Mutating a minibinder against a D-2-hydroxyacid dehydrogenase family protein

The target is a D-2-hydroxyacid dehydrogenase family protein: MSVQIAVIDDWQDVARDVVDWSLLSGIGQVSFIHDYPSDTAAMSERLAPFEVICVMRERSRFDAALLRSLPRLKLLLTGGMRNAAIDLAAAASLGIQVCGTDSYKHAAPELTWALIMAQTRNLLSEASALRAGLWQQGLGGDLHGKTLGILGLGSIGQRVAQFGQVFGMRVIAWSENLTAERAAAAGVTYVNKQQLFEQADVLSVHLVLSERSRGLVDAQALAWMKPSALLVNTARGPIVDEAALISALERGRLAGAALDVFEQEPLPLDHPLRRLPNVLATPHVGYVSQQNYRQFFAQMIEDIQAWAAGQPIRQLG

Starting binder: MRKYKYEVRVRYRHKETGKIITIVYAYDDNVSNPYMNVYDENGKEIEVDEYDFDLSDYDFISAE

Folding the sequences together gives this model.
Amino acid sequence: MSVQIAVIDDWQDVARDVVDWSLLSGIGQVSFIHDYPSDTAAMSERLAPFEVICVMRERSRFDAALLRSLPRLKLLLTGGMRNAAIDLAAAASLGIQVCGTDSYKHAAPELTWALIMAQTRNLLSEASALRAGLWQQGLGGDLHGKTLGILGLGSIGQRVAQFGQVFGMRVIAWSENLTAERAAAAGVTYVNKQQLFEQADVLSVHLVLSERSRGLVDAQALAWMKPSALLVNTARGPIVDEAALISALERGRLAGAALDVFEQEPLPLDHPLRRLPNVLATPHVGYVSQQNYRQFFAQMIEDIQAWAAGQPIRQLG
Amino acid sequence: MRKYKYEVRVRYRHKETGKIITIVYAYDDNVSNPYMNVYDENGKEIEVDEYDFDLSDYDFISAE
Repeated sequence: MSVQIAVIDDWQDVARDVVDWSLLSGIGQVSFIHDYPSDTAAMSERLAPFEVICVMRERSRFDAALLRSLPRLKLLLTGGMRNAAIDLAAAASLGIQVCGTDSYKHAAPELTWALIMAQTRNLLSEASALRAGLWQQGLGGDLHGKTLGILGLGSIGQRVAQFGQVFGMRVIAWSENLTAERAAAAGVTYVNKQQLFEQADVLSVHLVLSERSRGLVDAQALAWMKPSALLVNTARGPIVDEAALISALERGRLAGAALDVFEQEPLPLDHPLRRLPNVLATPHVGYVSQQNYRQFFAQMIEDIQAWAAGQPIRQLG
Repeated sequence: MRKYKYEVRVRYRHKETGKIITIVYAYDDNVSNPYMNVYDENGKEIEVDEYDFDLSDYDFISAE
């Protein structure tokens, strides 16, 4: 007996090494897939043999058409406890079980502060210059006494705020439904939207992408920001009007940005955000950490074992 | 109302309070930027980014 199990979306080719997949040897055979195309017909052909598919977040679309074309598929697993790219209605109607995992909660806040620190102190340019034989090319900024603005004081935003407080920053926050009471409970000063943008020396975005948050950082919001301010986005690209941001950065209206997310991902090779000298851009790696990947894949193995025993866990639908 | 190329509507029940929420996942061609809009049982939008929201506290009811 051998269940055919596919691990896809492993762009860094690390899934094999992060956890011990031999724990599944009594259940089935694991294939690590790196060569499937993104269109539905080719993907359907490549994935047809598999009864179990492990995906990474929303890297691949599992819409109704694809799911209907995978008659062997019985179990679909994602990192995290939600995946918007999986058509849960179609999966349910086809008898496909969908399960998720917990997430390592420290990865995104840590990457956010890595970006803030690296941009504030010119780490990439100074390190690159050193490798090129140069010495001390510029002057870095300071955090102590500066204002950290948090757009969205949820789980991630509160952790980012705590780090700012340790650095001796004044932390302010706003979002549409934030109250002064909730901000005070987190040790953070509640302000309105205009005050948030006007007062921040570093503004960090930590909202879920929704109709309410789409384009919330628009040209007007950017115009409120100090010319010396840093915009940081590790949440979702469309929360910021990207064309307006590029215009502000090109004209010098905003000193810089540190971005892990973009309107189009992967970011096109000719995109200005790859080249602008005042932008630090990383390729959506806020969740790409050793502990988060270990948790994702270890719990997918656990999910497969529970499913094979007839008692599925961490069910999304 | 904004239209999206892909949309999935999912209902969940909170394990402890019994309250029902509806999540609408939506996106166009770029799956990396899914929209998530959350509504209570009266159809009023809940701003998820302002509240601790952990789907592991919920049981799946249905999807459409």

All structures and binding outcomes here are computed predictions, so experiments might show something different.

1. Q: Binder V8, on the first strand, rests against target D87. Is V8Q likely to strengthen binding? A: Yes, likely. Glutamine hydrogen-bonds to the target backbone at A84, I86 and L88, probably anchoring the strand in a way valine cannot. This candidate becomes the baseline, the design that further mutations build on and are compared with.

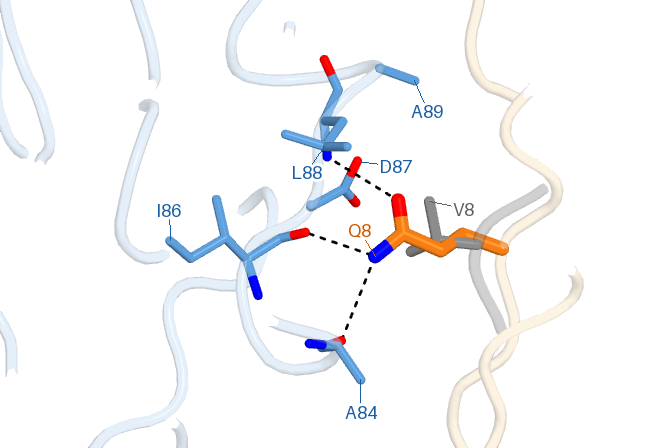
V8Q near target A84, I86 and L88, with the old side chain gray, the new one orange and target residues blue. Here and below, any dashes link polar atoms that lie close in one sampled model; the discussion ignores those that don't recur across predictions.

2. Q: Binder Y25 touches target R82 and A84, V31 touches target R61, and Y51 touches target I156. Does Y25E+V31P+Y51P outperform the baseline at binding? A: Yes, it is predicted to. E25 keeps both contacts and adds a salt bridge to target R82, P31 meets target E58 and A85, and P51 meets target V208. Charge pairing and stiffer loops may help, though their shares cannot be separated. All three mutations join the baseline.

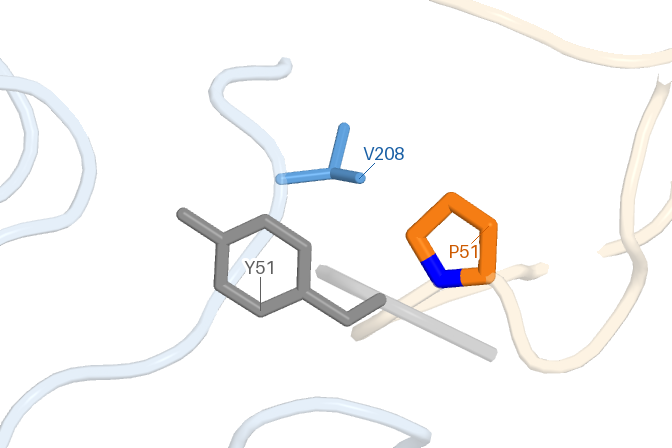
Y51P beside target V208, with the old binder laid onto the new pose.

3. Q: The backbone of binder S32 hydrogen-bonds to target R236. How would you describe the impact of S32E on binding? A: Negligible, most likely. The backbone bond survives, and new packing against target E58 may be offset by repulsion from target E58 and E265. The baseline stays.

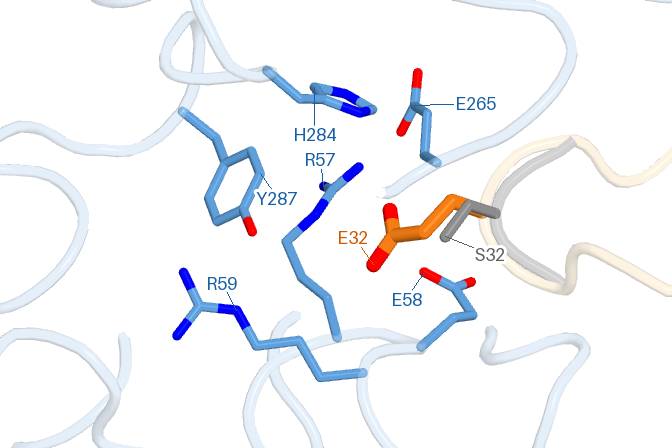
S32E near target E58 and E265.

4. Q: Binder Q8 bonds to the target backbone at I86 and L88 and leans on L88. Is binding tighter, looser or the same with Q8K? A: Looser, by prediction. Lysine bonds to the target backbone at N83 and I86 and touches A84. It lets go of target L88, which probably explains the loss, so Q8 stays.

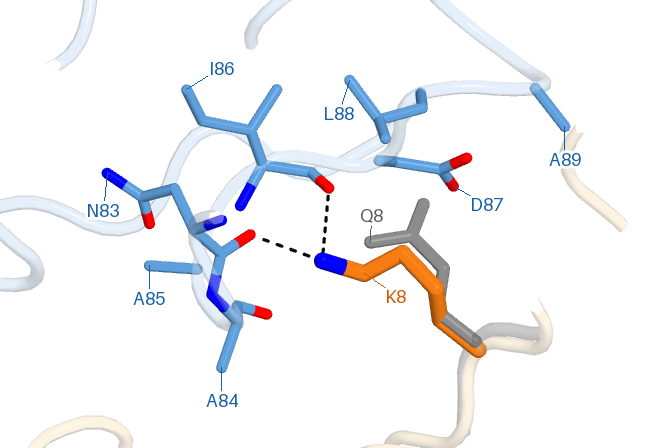
Q8K among target N83, A84, I86 and L88.

5. Q: Binder N37 grazes target S210, E47 contacts target N177 and R212, and V48 brushes those two and target V208. Is N37D+E47D+V48P likely to strengthen binding? A: No, it is predicted to be neutral. D47 forms a salt bridge with target R212, P48 settles against target V208, and D37 bonds to the backbone of target E211. Repulsion between D37 and that glutamate may cancel the gains. None is kept.

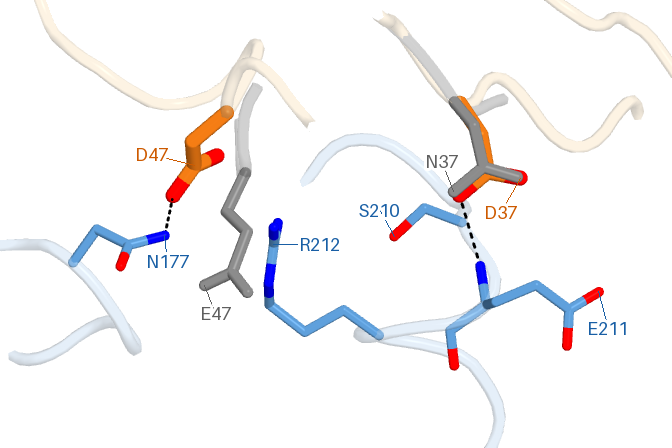
E47D and N37D with target N177, S210, E211 and R212.

6. Q: Binder R2 lies near the like-charged target R214, Q8 holds target I86 and L88, and P51 touches target V208. Does R2H+Q8L+P51S outperform the baseline? A: No, it is predicted to underperform by a wide margin, and is dropped. The binder cannot be placed reliably, so contacts offer no explanation. Leucine cannot make glutamine's side-chain hydrogen bonds, but any of the three mutations could contribute.

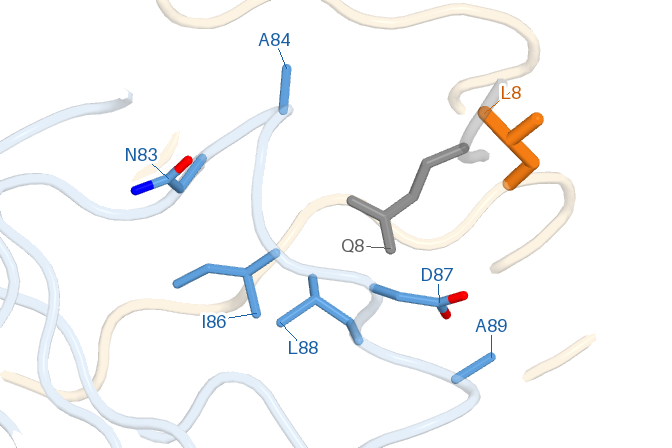
Q8L near target I86 and L88, with the candidate laid onto the earlier design's pose.

7. Q: Binder loop residue P31 sits against target E58 and A85. What impact does P31D have on binding? A: Negative, the prediction suggests. Aspartate trades those contacts for a salt bridge with target R61, and binder S32 loses its bond to target R236. Proline may hold the loop in a more useful shape, and it stays.

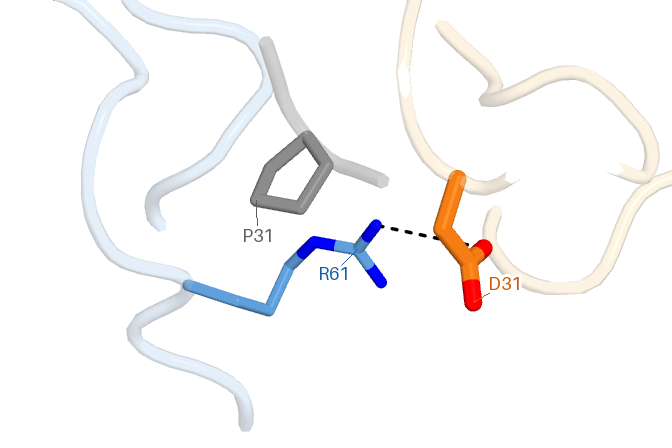
P31D beside target R61, with the old binder laid onto the new pose.

8. Q: Binder loop residue D29 only grazes target R61. What is the verdict on D29G: tighter, looser or the same? A: The same, as modelled. Glycine's backbone bonds to target R61, and the aspartate side chain appears dispensable. The baseline is unchanged.

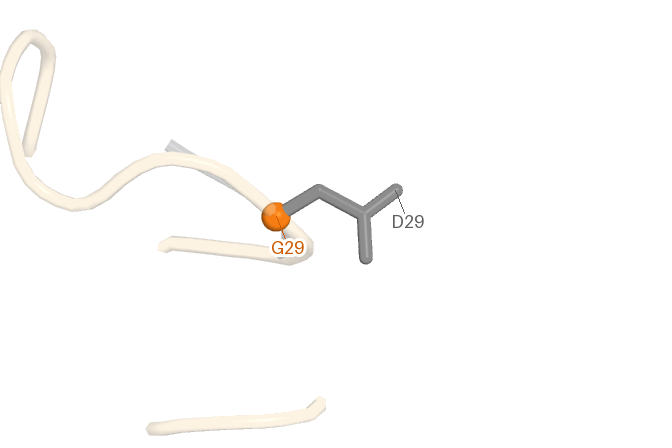
D29G, with no target residue close enough to draw.

9. Q: Binder Y6 rests on target R61, D28 has no steady partner, and V48 brushes target N177, V208 and R212. Is Y6W+D28Y+V48P likely to strengthen binding? A: No, the expected effect is neutral. W6 reaches target A84 and D87, Y28 engages target E211 and R214, and P48 meets target V208. Binder P31 loses its packing, so the candidate may simply exchange contacts. It is not kept.

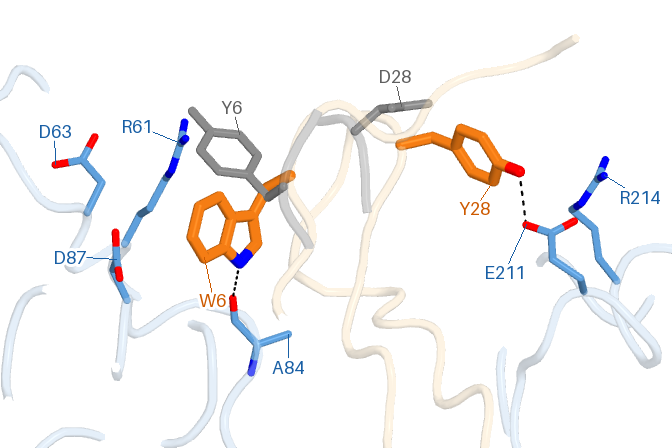
Y6W and D28Y with target R61, A84, D87, E211 and R214.

10. Q: Binder Q8 holds target I86 and L88, E50 touches target G154, and S56 skims target D102. Does Q8M+E50R+S56D outperform the baseline? A: No, they are predicted to perform alike. M8 lacks glutamine's hydrogen bonds but lies against target D87 and L88. D56 bonds to target S103 and pairs with target K105, although it nears the like charge of target D102, as R50 does with target R182. Gains and losses may balance, and the baseline stands.

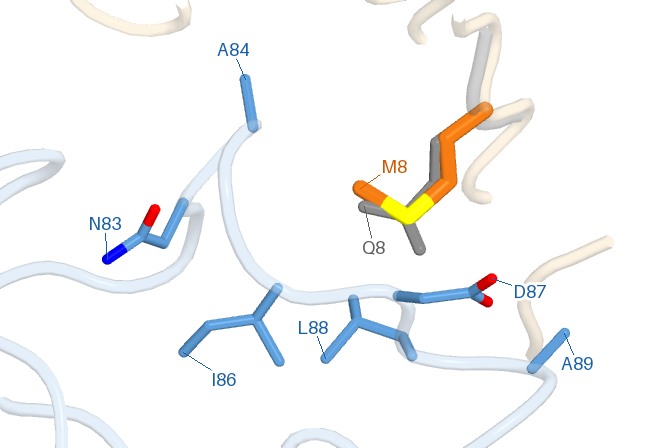
Q8M near target I86, D87 and L88.

11. Q: Binder N33 touches target P238 and bonds to the target backbone at F262 and E263, while P34 touches target A84 and E50 touches target G154. How does N33Y+P34L+E50Y affect binding? A: Negatively, by prediction. Y33 bonds to the target backbone from E263 to E265, L34 keeps target A84, and Y50 hardly reaches target H206 and V208. Binder S32 loses target R236, suggesting that the larger residues shift its loop. The candidate is dropped.

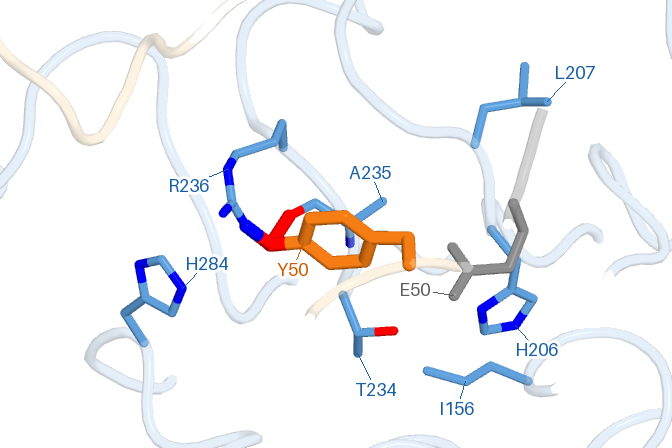
E50Y near target I156, H206 and R236, with the old binder laid onto the new pose.

12. Q: Binder loop residue S56 skims target D102. Is binding tighter, looser or the same with S56N? A: The same, as computed. Asparagine lies against target D102 and bonds to the backbone of target S103, perhaps only replacing bonds to water. S56 stays.

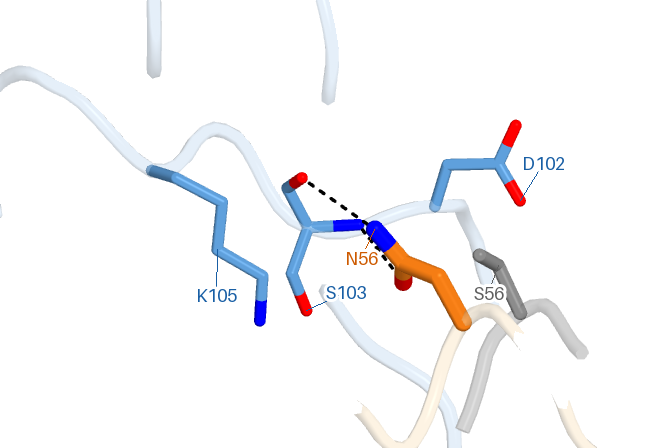
S56N with target D102, S103 and K105.

13. Q: Binder Y4 hydrogen-bonds to target E211, V48 brushes target N177, V208 and R212, and D49 bonds to target S175 and V208. Is Y4F+V48P+D49Q likely to strengthen binding? A: No, probably neutral. F4 loses its bond, Q49 switches to target R182, and P48 rests on target V208. The lost bonds seem either minor or compensated, and the baseline holds.

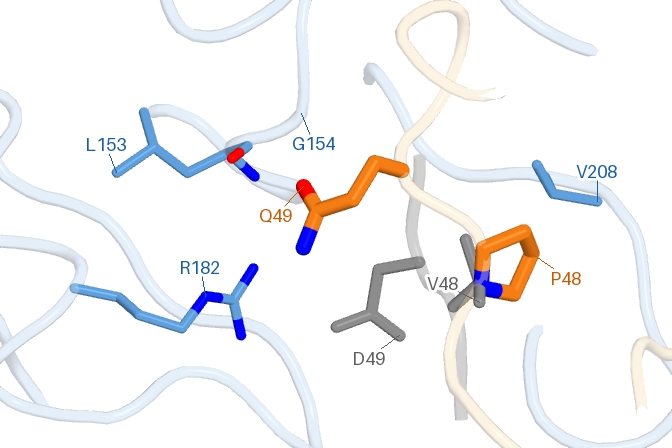
D49Q and V48P near target R182 and V208, with the old binder laid onto the new pose.

14. Q: Binder Y27, on the second strand, lies against target R61 and A84. Does Y27Q outperform the baseline? A: No, it is predicted to underperform. Glutamine hydrogen-bonds to target R61 but gives up the ring's packing, while binder P31 and S32 lose their baseline contacts. The ring probably supports the neighboring loop, and it is retained.

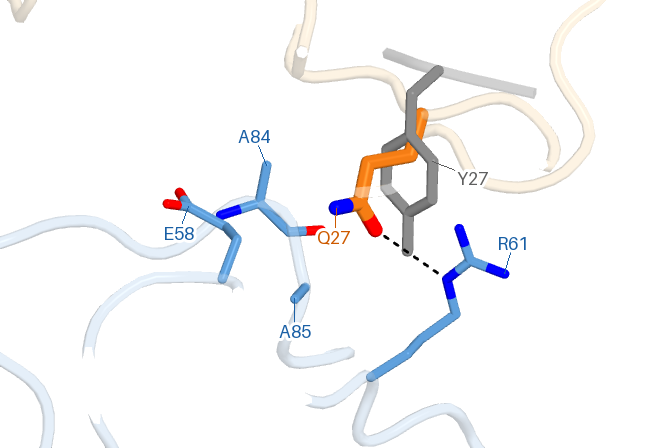
Y27Q with target E58, R61, A84 and A85.

15. Q: Binder Q8 holds target I86 and L88, I23 grazes target R82, and E47 contacts target N177 and R212. How would you describe the impact of Q8T+I23D+E47N? A: Negative, in the prediction. D23 gains a salt bridge with target R82 and N47 bonds to target E176 and R212, but T8 scarcely reaches the target and binder V10 loses target L88. Loosening around L88 is a plausible cause, though no mutation is isolated. None is kept.

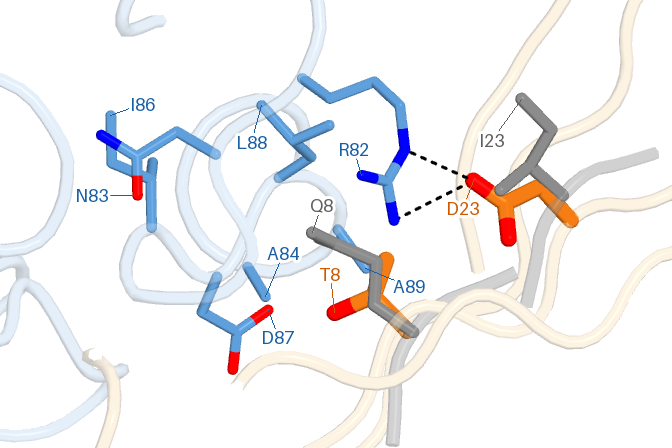
Q8T and I23D near target R82, I86 and L88.

16. Q: Binder A63, on the fourth strand, touches target L88. What is the verdict on A63L: tighter, looser or the same? A: Looser, as modelled. Leucine contacts target L88 and A89, but binder V10 loses its hold on L88. The extra bulk may crowd V10 away, so alanine stays.

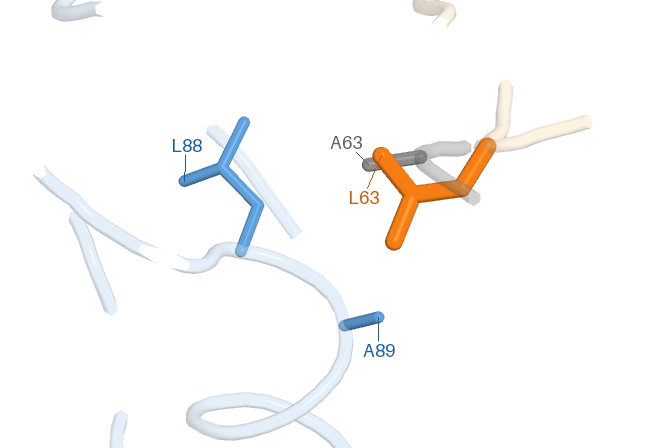
A63L beside target L88 and A89.

17. Q: Binder D29 makes only glancing contact with target R61. Is D29T likely to strengthen binding? A: No, it is expected to be neutral. Threonine's contact is also slight, and together with D29G this suggests a tolerant position. The baseline stays.

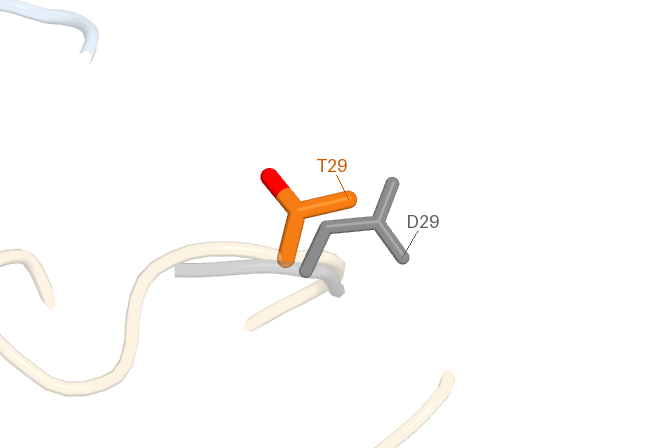
D29T, with no target residue near enough to show.

The best design is candidate 2, carrying V8Q+Y25E+V31P+Y51P. It is predicted to bind far better than the starting binder, with a confidently modelled interface.

Final binder: MRKYKYEQRVRYRHKETGKIITIVEAYDDNPSNPYMNVYDENGKEIEVDEPDFDLSDYDFISAE

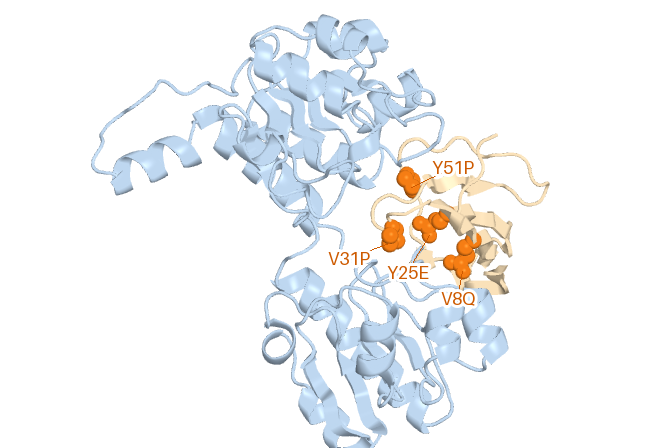
The final complex, with the target pale blue, the binder pale orange and side chains that differ from the start as orange spheres.

The predictions favor a close fit along the target from R82 to L88. Glutamine at binder position 8 has the clearest support, since it improves predicted binding on its own and bonds to the target backbone. Methionine, which also reaches target L88, is tolerated alongside other mutations. Compact V10 and A63 let the binder gather several side chains around that same leucine.

They also favor an aromatic ring at binder position 27, proline at 31, and a loop that keeps the backbone of binder position 32 bonded to target R236. Binder E25, paired with target R82, and P51, against target V208, belong to the favored combination, though neither is tested alone.

The changes to avoid, by these predictions, are those that pull binder position 8 off target L88, add bulk at 63, remove the ring at 27 or reshape the loop from 31 to 34. Binder positions 29, 32 and 56 tolerate the mutations tried, and an extra salt bridge or hydrogen bond does not reliably improve predicted binding.